# Designing a minibinder against a DUF7674 protein

The target was a DUF7674 domain-containing protein from Paenibacillus.

Target sequence: MTHLQEEWEHLMLARLEDRFPVFDHVYELDDDLVYVRYGGFGSFVQAVIHLATHGSEIEDSLHIQIIKSAYTDRRRLEQELRRIFQFVEELFQDSDERTRDILNCCIFEALMGSKTAEKVLFQYVSAEIAAYYKSIHW

Starting binder: MSEEEIRELIREVIRLEEIVRAIFREFLSEVLPLIRNAPDEEEREFYRDLYNIFFSLRIRTRRFLKEIFDALLEIYIILKRRNQ

A model of the two together, with the target as the first chain:
């Protein structure tokens, strides 16, 4: 059981590795805990959505300022959102319950309670994922 | 404060998030049958109001813990960059 859990953790970390260069640059997390790494990714998703919907109108933390400098035009933000939600689709297709928990706890729950963020989610994901997300929140 | 100490605090926030999620899952497991099996609409609406109160609390609690997590991540990023 312990080595099967460790194998899953290594696969999940490898799945995210080198996939999002801006995330890798800003969130240099040398932590091998899956929930820490994916928690950081959830924060990155929130930041990209924030920039895509609100621009630079609100005073931002250091990591938001760094992310903002990487996305100098809206086309790049939209491309990153497409890549993010393609990755979400890949996680959703994995039938492993632990992978589903990561998706729920680190990504979907980061968006929960923001109508603006949920609107972006529903714009980019399949109807199946949108239905699944809505079933969590009732 | 060291990078390792910050990493351990981040791990503690993750553990706390797990506990909070378990509490809300337990509440949901109790209230959802009450909504489904309510004998009339007045009682059903009472349980829906309870659900909405707890859902609002879940959202606020998640945001609070996420703010702590994000603050610790920012400190970690600052320390990593200064040590390079």

Every structure and binding outcome here came from computation, not from experiment.

## The first helix and its surroundings

The first variant, R25Y, replaced an arginine on the binder's first helix that formed a salt bridge with target Asp101. Its predicted binding fell below that of the starting design, which remained the running best. The variant could not be placed reliably on the target, so the tyrosine's contacts were unknown. Losing the positive charge opposite an aspartate was a plausible cause.

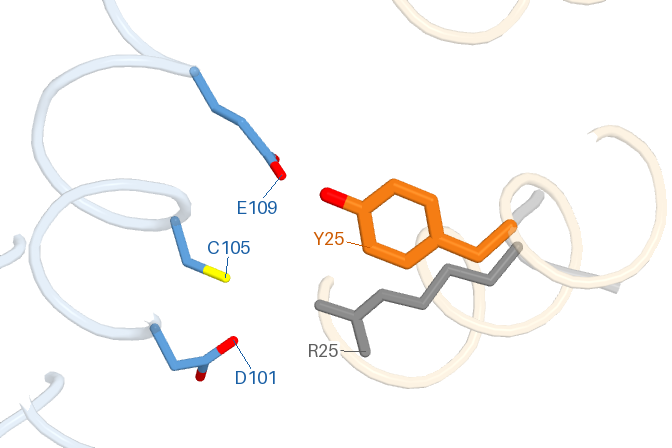
R25Y laid onto the earlier pose, with the old side chain in gray, the new one in orange, and target Asp101, Cys105 and Glu109 in blue. These views use one predicted model apiece and draw its polar contacts as dashes; the text goes by what most predictions agree on, which may be fewer bonds.

I35T changed a first-helix isoleucine that had no lasting contact with the target. The prediction was that it strengthened binding, and it was carried forward. The smaller, more polar threonine made no consistent contact either. Distant binder Lys80 came to rest against target Glu28, but the contacts did not explain the gain.

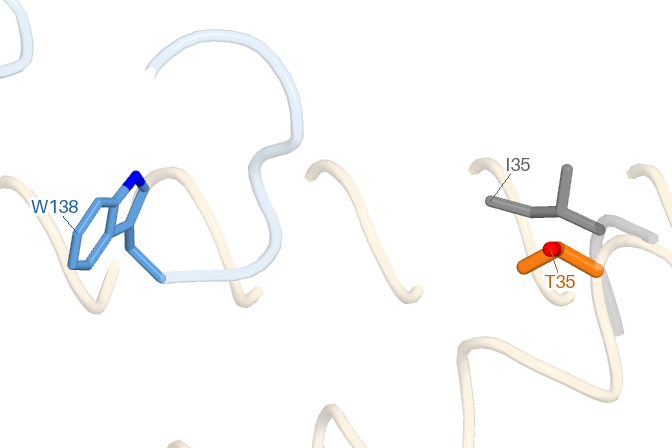
I35T, shown with target Trp138.

E18R/R21Y altered two first-helix residues: Glu18 grazed target Tyr35, while Arg21 paired with target Asp101 and lay against Cys105. With both replacements, the complex was expected to be far more stable, and this variant became the running best. Arg18 packed against target Tyr35, and Tyr21 spread across target Asn104, Cys105, Glu109 and Trp138. A broad ring probably suited that patch, and arginine may have suited the acidic surroundings better than glutamate, but neither replacement was tried alone.

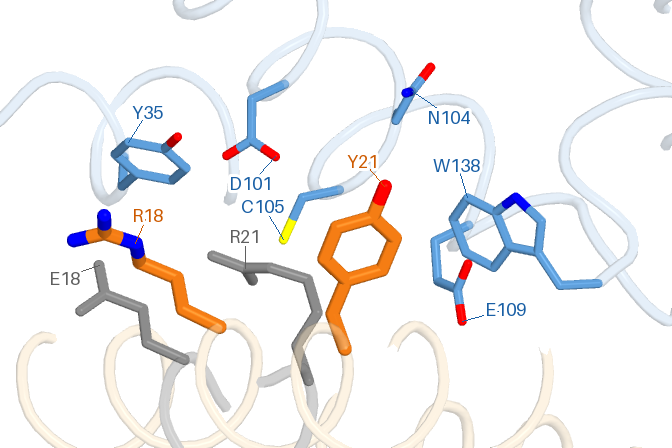
E18R/R21Y with target Tyr35, Asp101, Asn104, Cys105, Glu109 and Trp138.

## Both helices and the target's loops

R58L removed a second-helix arginine that formed a salt bridge with target Glu109, leaned on Met112 and Trp138, and hydrogen-bonded to the backbone of Ile136 and Trp138. What followed for predicted binding was impairment, so arginine stayed. Leucine found no steady partner, the binder shifted, and its Tyr21 lost target Asn104, Cys105 and Glu109. A positive charge here probably helped hold the binder in register.

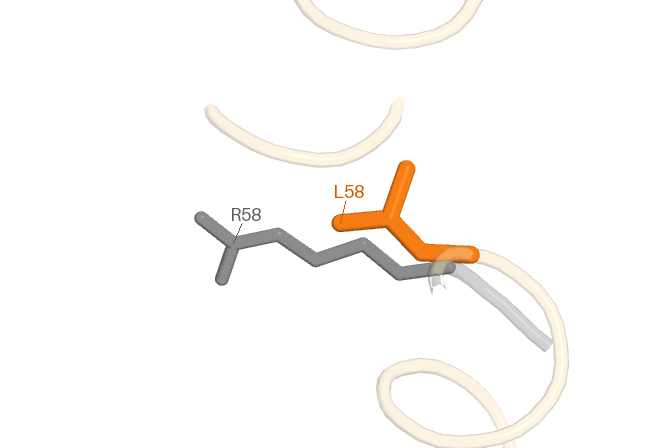
R58L, with the old binder laid onto the new pose and no target residue near enough to be drawn.

I10Y enlarged a first-helix residue that only brushed target Leu29 and Val36. The calculation placed it far below the running best, and it was dropped. Tyrosine packed against both residues and hydrogen-bonded to target Asp30, but binder Tyr21, Arg58 and Phe69 each lost a contact. Making room for the ring may have disturbed the wider fit, a reminder that local gains can carry distant costs.

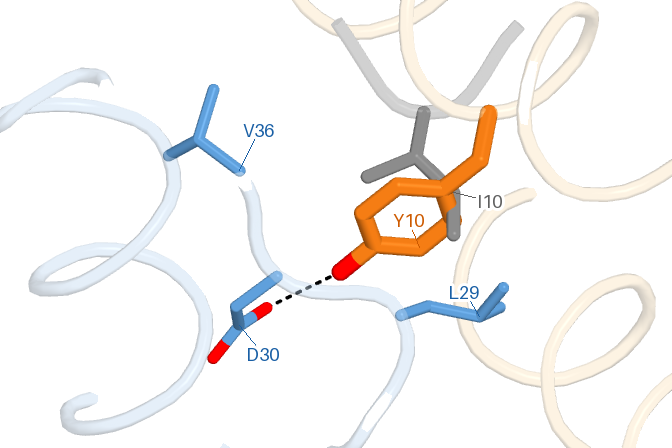
I10Y with target Leu29, Asp30 and Val36.

E17S/Y51H/R63Q involved both helices. Binder Glu17 lightly touched target Cys105, binder Arg63 skimmed target Gly113 and Ser114, and binder Tyr51 hydrogen-bonded to the backbone of target His137 while resting on Trp138. The set was predicted to weaken binding and was not kept. His51 still met Trp138 but lacked the hydrogen bond, and Ser17 and Gln63 made no lasting contact. Histidine may have been too short to reach the backbone, although its share of the loss could not be separated.

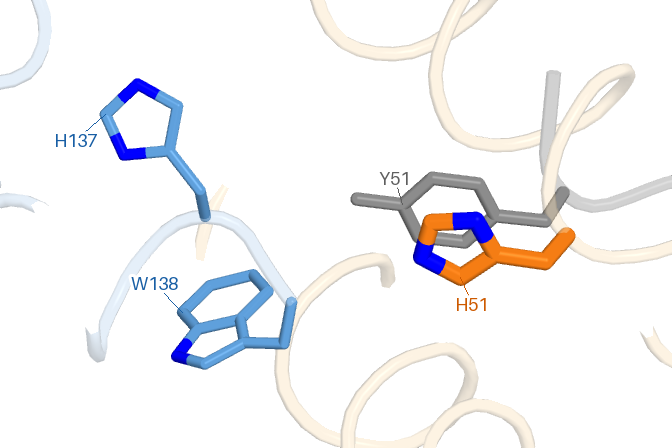
Y51H with target His137 and Trp138.

D70L replaced a second-helix aspartate lying against target His63. With leucine there, the modelled complex was about as stable as before, and the running best kept aspartate. Leucine lay against the same histidine, suggesting that this contact did not depend on a negative charge.

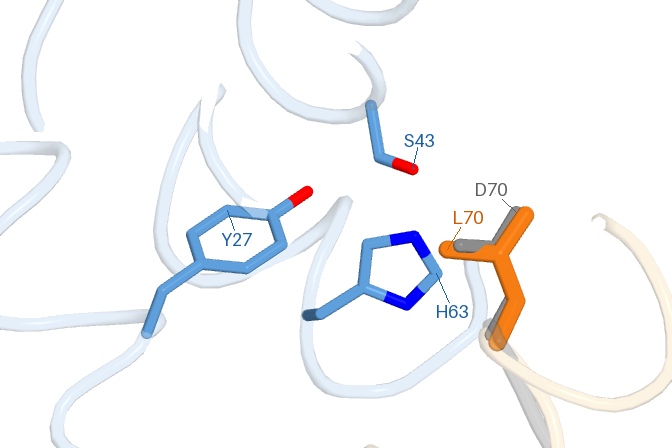
D70L with target Tyr27, Ser43 and His63.

In L28M/I59L/D70N, the outgoing residues were first-helix Leu28, against target Trp138, second-helix Ile59, against target Met112 and Gly113, and Asp70, against target His63. The computed effect was impaired binding, so the set was discarded. Met28 lost hold of the tryptophan, Leu59 retained only Met112, and Asn70 hydrogen-bonded to target Ser43. Poorer nonpolar packing may have outweighed the new bond, though no single replacement could be blamed.

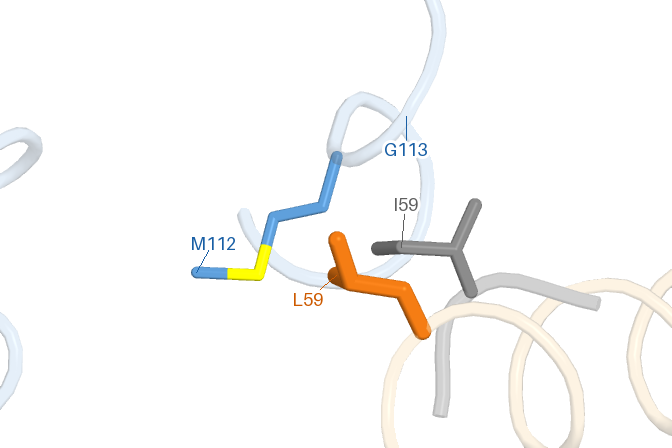
I59L with target Met112 and Gly113.

## The patch around target Cys105 and Glu109

Y21F removed just the hydroxyl from binder Tyr21, which covered target Asn104, Cys105, Glu109 and Trp138. Predicted binding fell far below the running best, and tyrosine was retained. Phenylalanine made no persistent contact, and the salt bridges from binder Arg11 to target Asp31 and from binder Arg25 to target Asp101 disappeared. The hydroxyl probably helped seat the ring on this partly polar surface, although it had shown no hydrogen bond to the target in the running best.

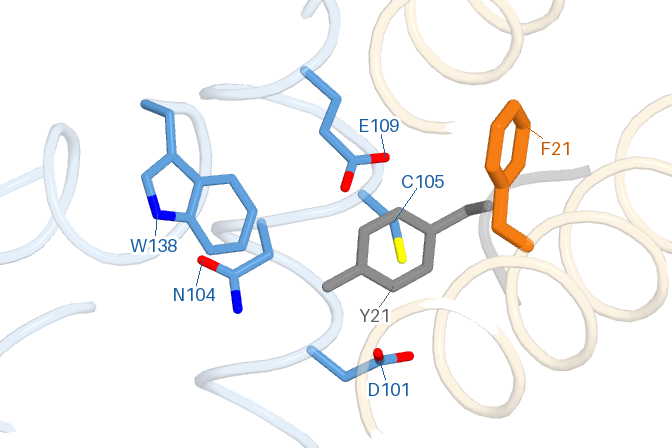
Y21F with target Asp101, Asn104, Cys105, Glu109 and Trp138.

R62Y replaced a second-helix arginine that hydrogen-bonded to the backbone of target Cys105 and ran alongside Glu109. The prediction was much weaker binding, and the variant was set aside. Tyrosine preserved both contacts and added target Ala110, while binder Tyr21 lost target Asn104 and binder Phe55 lost target Met112. A rigid, neutral ring may have crowded its neighbours while also removing a favorable charge beside the glutamate.

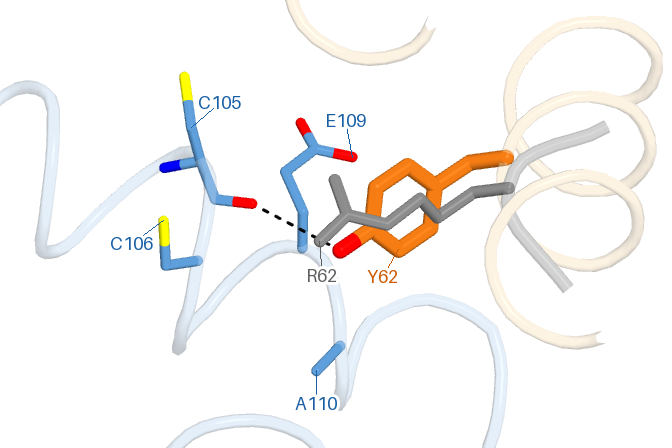
R62Y with target Cys105, Cys106, Glu109 and Ala110.

R62A cut the same arginine, with its contacts to target Cys105 and Glu109, down to a methyl group. With alanine, the complex was expected to be less stable, so arginine again stayed. Alanine still touched Glu109 but could not supply the hydrogen bond. Together, the two variants suggested a preference for a flexible, positive side chain, with misplaced bulk costing more than missing bulk.

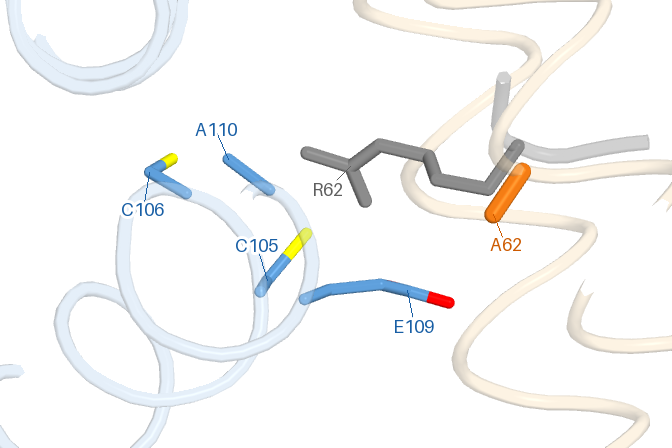
R62A with target Cys105, Cys106, Glu109 and Ala110.

## Around target His63 and along the first helix

E74D shortened a second-helix glutamate that lay against target Ser61, Leu62 and His63 and hydrogen-bonded to each. What followed was enhanced binding in the model, and the replacement was carried forward. Aspartate gave up Ser61 but kept the bonds to the backbone of Leu62 and His63 and to the histidine side chain. Nearby, binder Ile77 gained target Ile66. Backbone NH groups at the start of a helix welcome a carboxylate, and the shorter side chain may have presented one with less flexibility to lose.

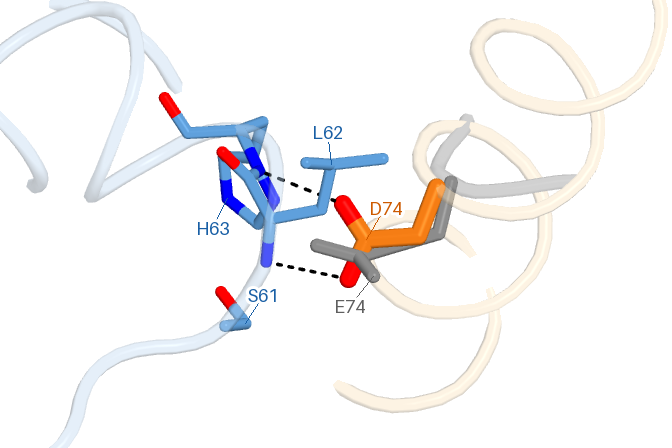
E74D with target Ser61, Leu62 and His63.

I14M/L32K/D70N changed binder Ile14, which sat on target Tyr35, Val36 and Gly39, binder Leu32, which touched target Trp138, and binder Asp70, beside target His63. The calculation placed it above the running best, and all three replacements were kept. Each new residue preserved the old packing, while Lys32 added a hydrogen bond to the backbone of target His137 and Asn70 added one to target Ser43. Adding polar bonds without sacrificing packing probably helped. Credit belonged to the set, especially as D70N had also appeared in a losing combination.

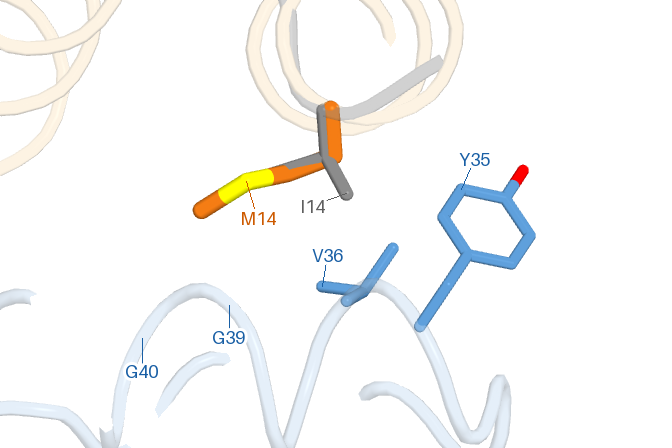
I14M with target Tyr35, Val36, Gly39 and Gly40.

L73K put a charge on the second helix where leucine rested against target Tyr27 and His63. It was predicted to weaken binding and was not adopted. Lysine kept Tyr27 and hydrogen-bonded to the backbone of target Val26, but it left His63, and binder Lys66, Phe69 and Lys80 each lost a contact. This site between two rings seemed to prefer a nonpolar side chain.

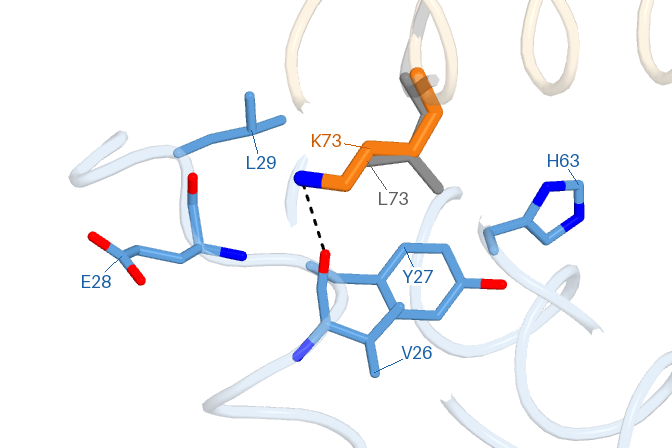
L73K with target Val26, Tyr27, Glu28, Leu29 and His63.

I10F/K32R/D74Y replaced binder Ile10, now against target Leu29, binder Lys32, bonded to the backbone of target His137, and binder Asp74, bonded to target Leu62 and His63. With these changes, the modelled complex was less stable, and the running best stood. Phe10 added target Val36, Arg32 switched to the backbone of target Ser135, and Tyr74 lay on target Leu62 and Ile66 without the aspartate's hydrogen bonds. Those lost bonds were a plausible cost, as was another ring at binder position 10, but the variant did not distinguish them.

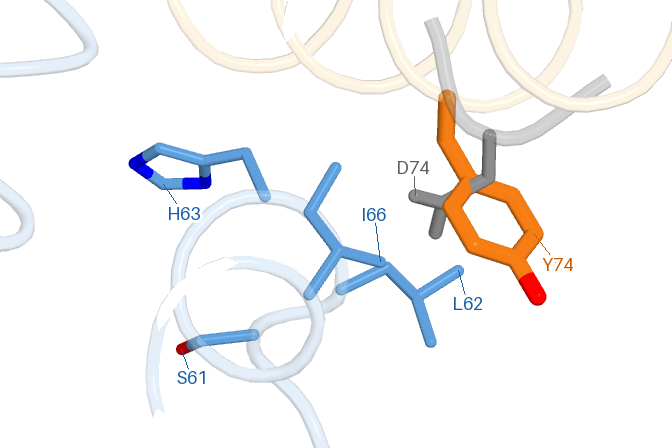
D74Y with target Ser61, Leu62, His63 and Ile66.

## Between target Glu109 and Trp138

R58K exchanged the second-helix arginine that paired with target Glu109 and still leaned on Met112 and Trp138. The predicted consequence was enhanced binding, and lysine was kept. It held the salt bridge and packed against Glu109 itself, while binder Tyr21 gained a hydrogen bond to target Asp101. Set beside R58L, this suggested that the charge mattered and that a slimmer group carrying it let neighbouring residues settle better.

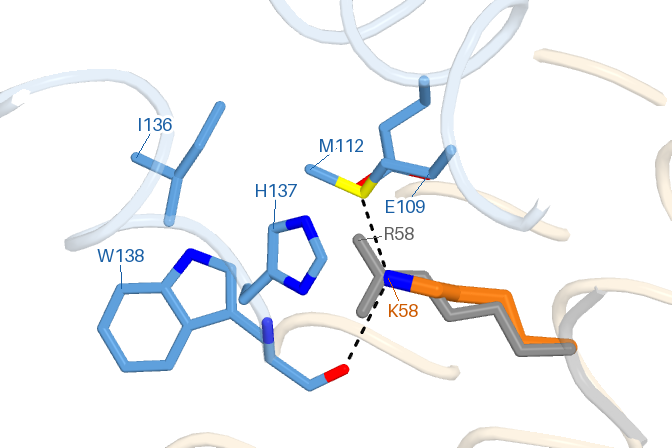
R58K with target Glu109, Met112, Ile136, His137 and Trp138.

## The whole interface

The best design overall carried I14M/E18R/R21Y/L32K/I35T/R58K/D70N/E74D. It was predicted to bind far better than the starting design, with a confidently modelled interface.

Final binder: MSEEEIRELIREVMRLERIVYAIFREFLSEVKPLTRNAPDEEEREFYRDLYNIFFSLKIRTRRFLKEIFNALLDIYIILKRRNQ

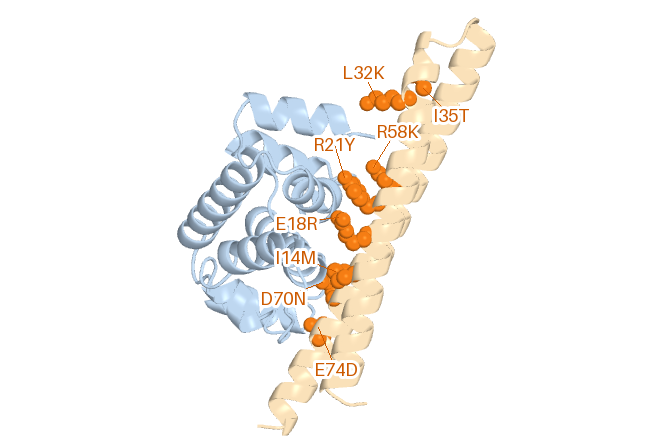
The final complex, with the target in pale blue, the binder in pale orange and the side chains that differ from the start as orange spheres.

The predictions favored positive side chains facing the target's acids: binder Arg11 at target Asp31, binder Arg18 and Arg25 at target Asp101, and binder Lys58 and Arg62 at target Glu109. Amid these charges, they favored tyrosine, with its hydroxyl, at binder position 21. Farther along the interface, they preferred a short acid at binder position 74, facing the backbone of target Leu62 and His63, with nonpolar leucine beside it at 73. Support for binder Met14, Leu28, Lys32, Tyr51, Ile59 and Asn70 came only from combined replacements and was less certain.

The changes to avoid in the binder, by these predictions, were removing the positive charge at 25, 58 or 62, dropping the hydroxyl at 21, putting lysine at 73, and introducing an aromatic ring at 10 or 62, even where that ring made additional local contacts.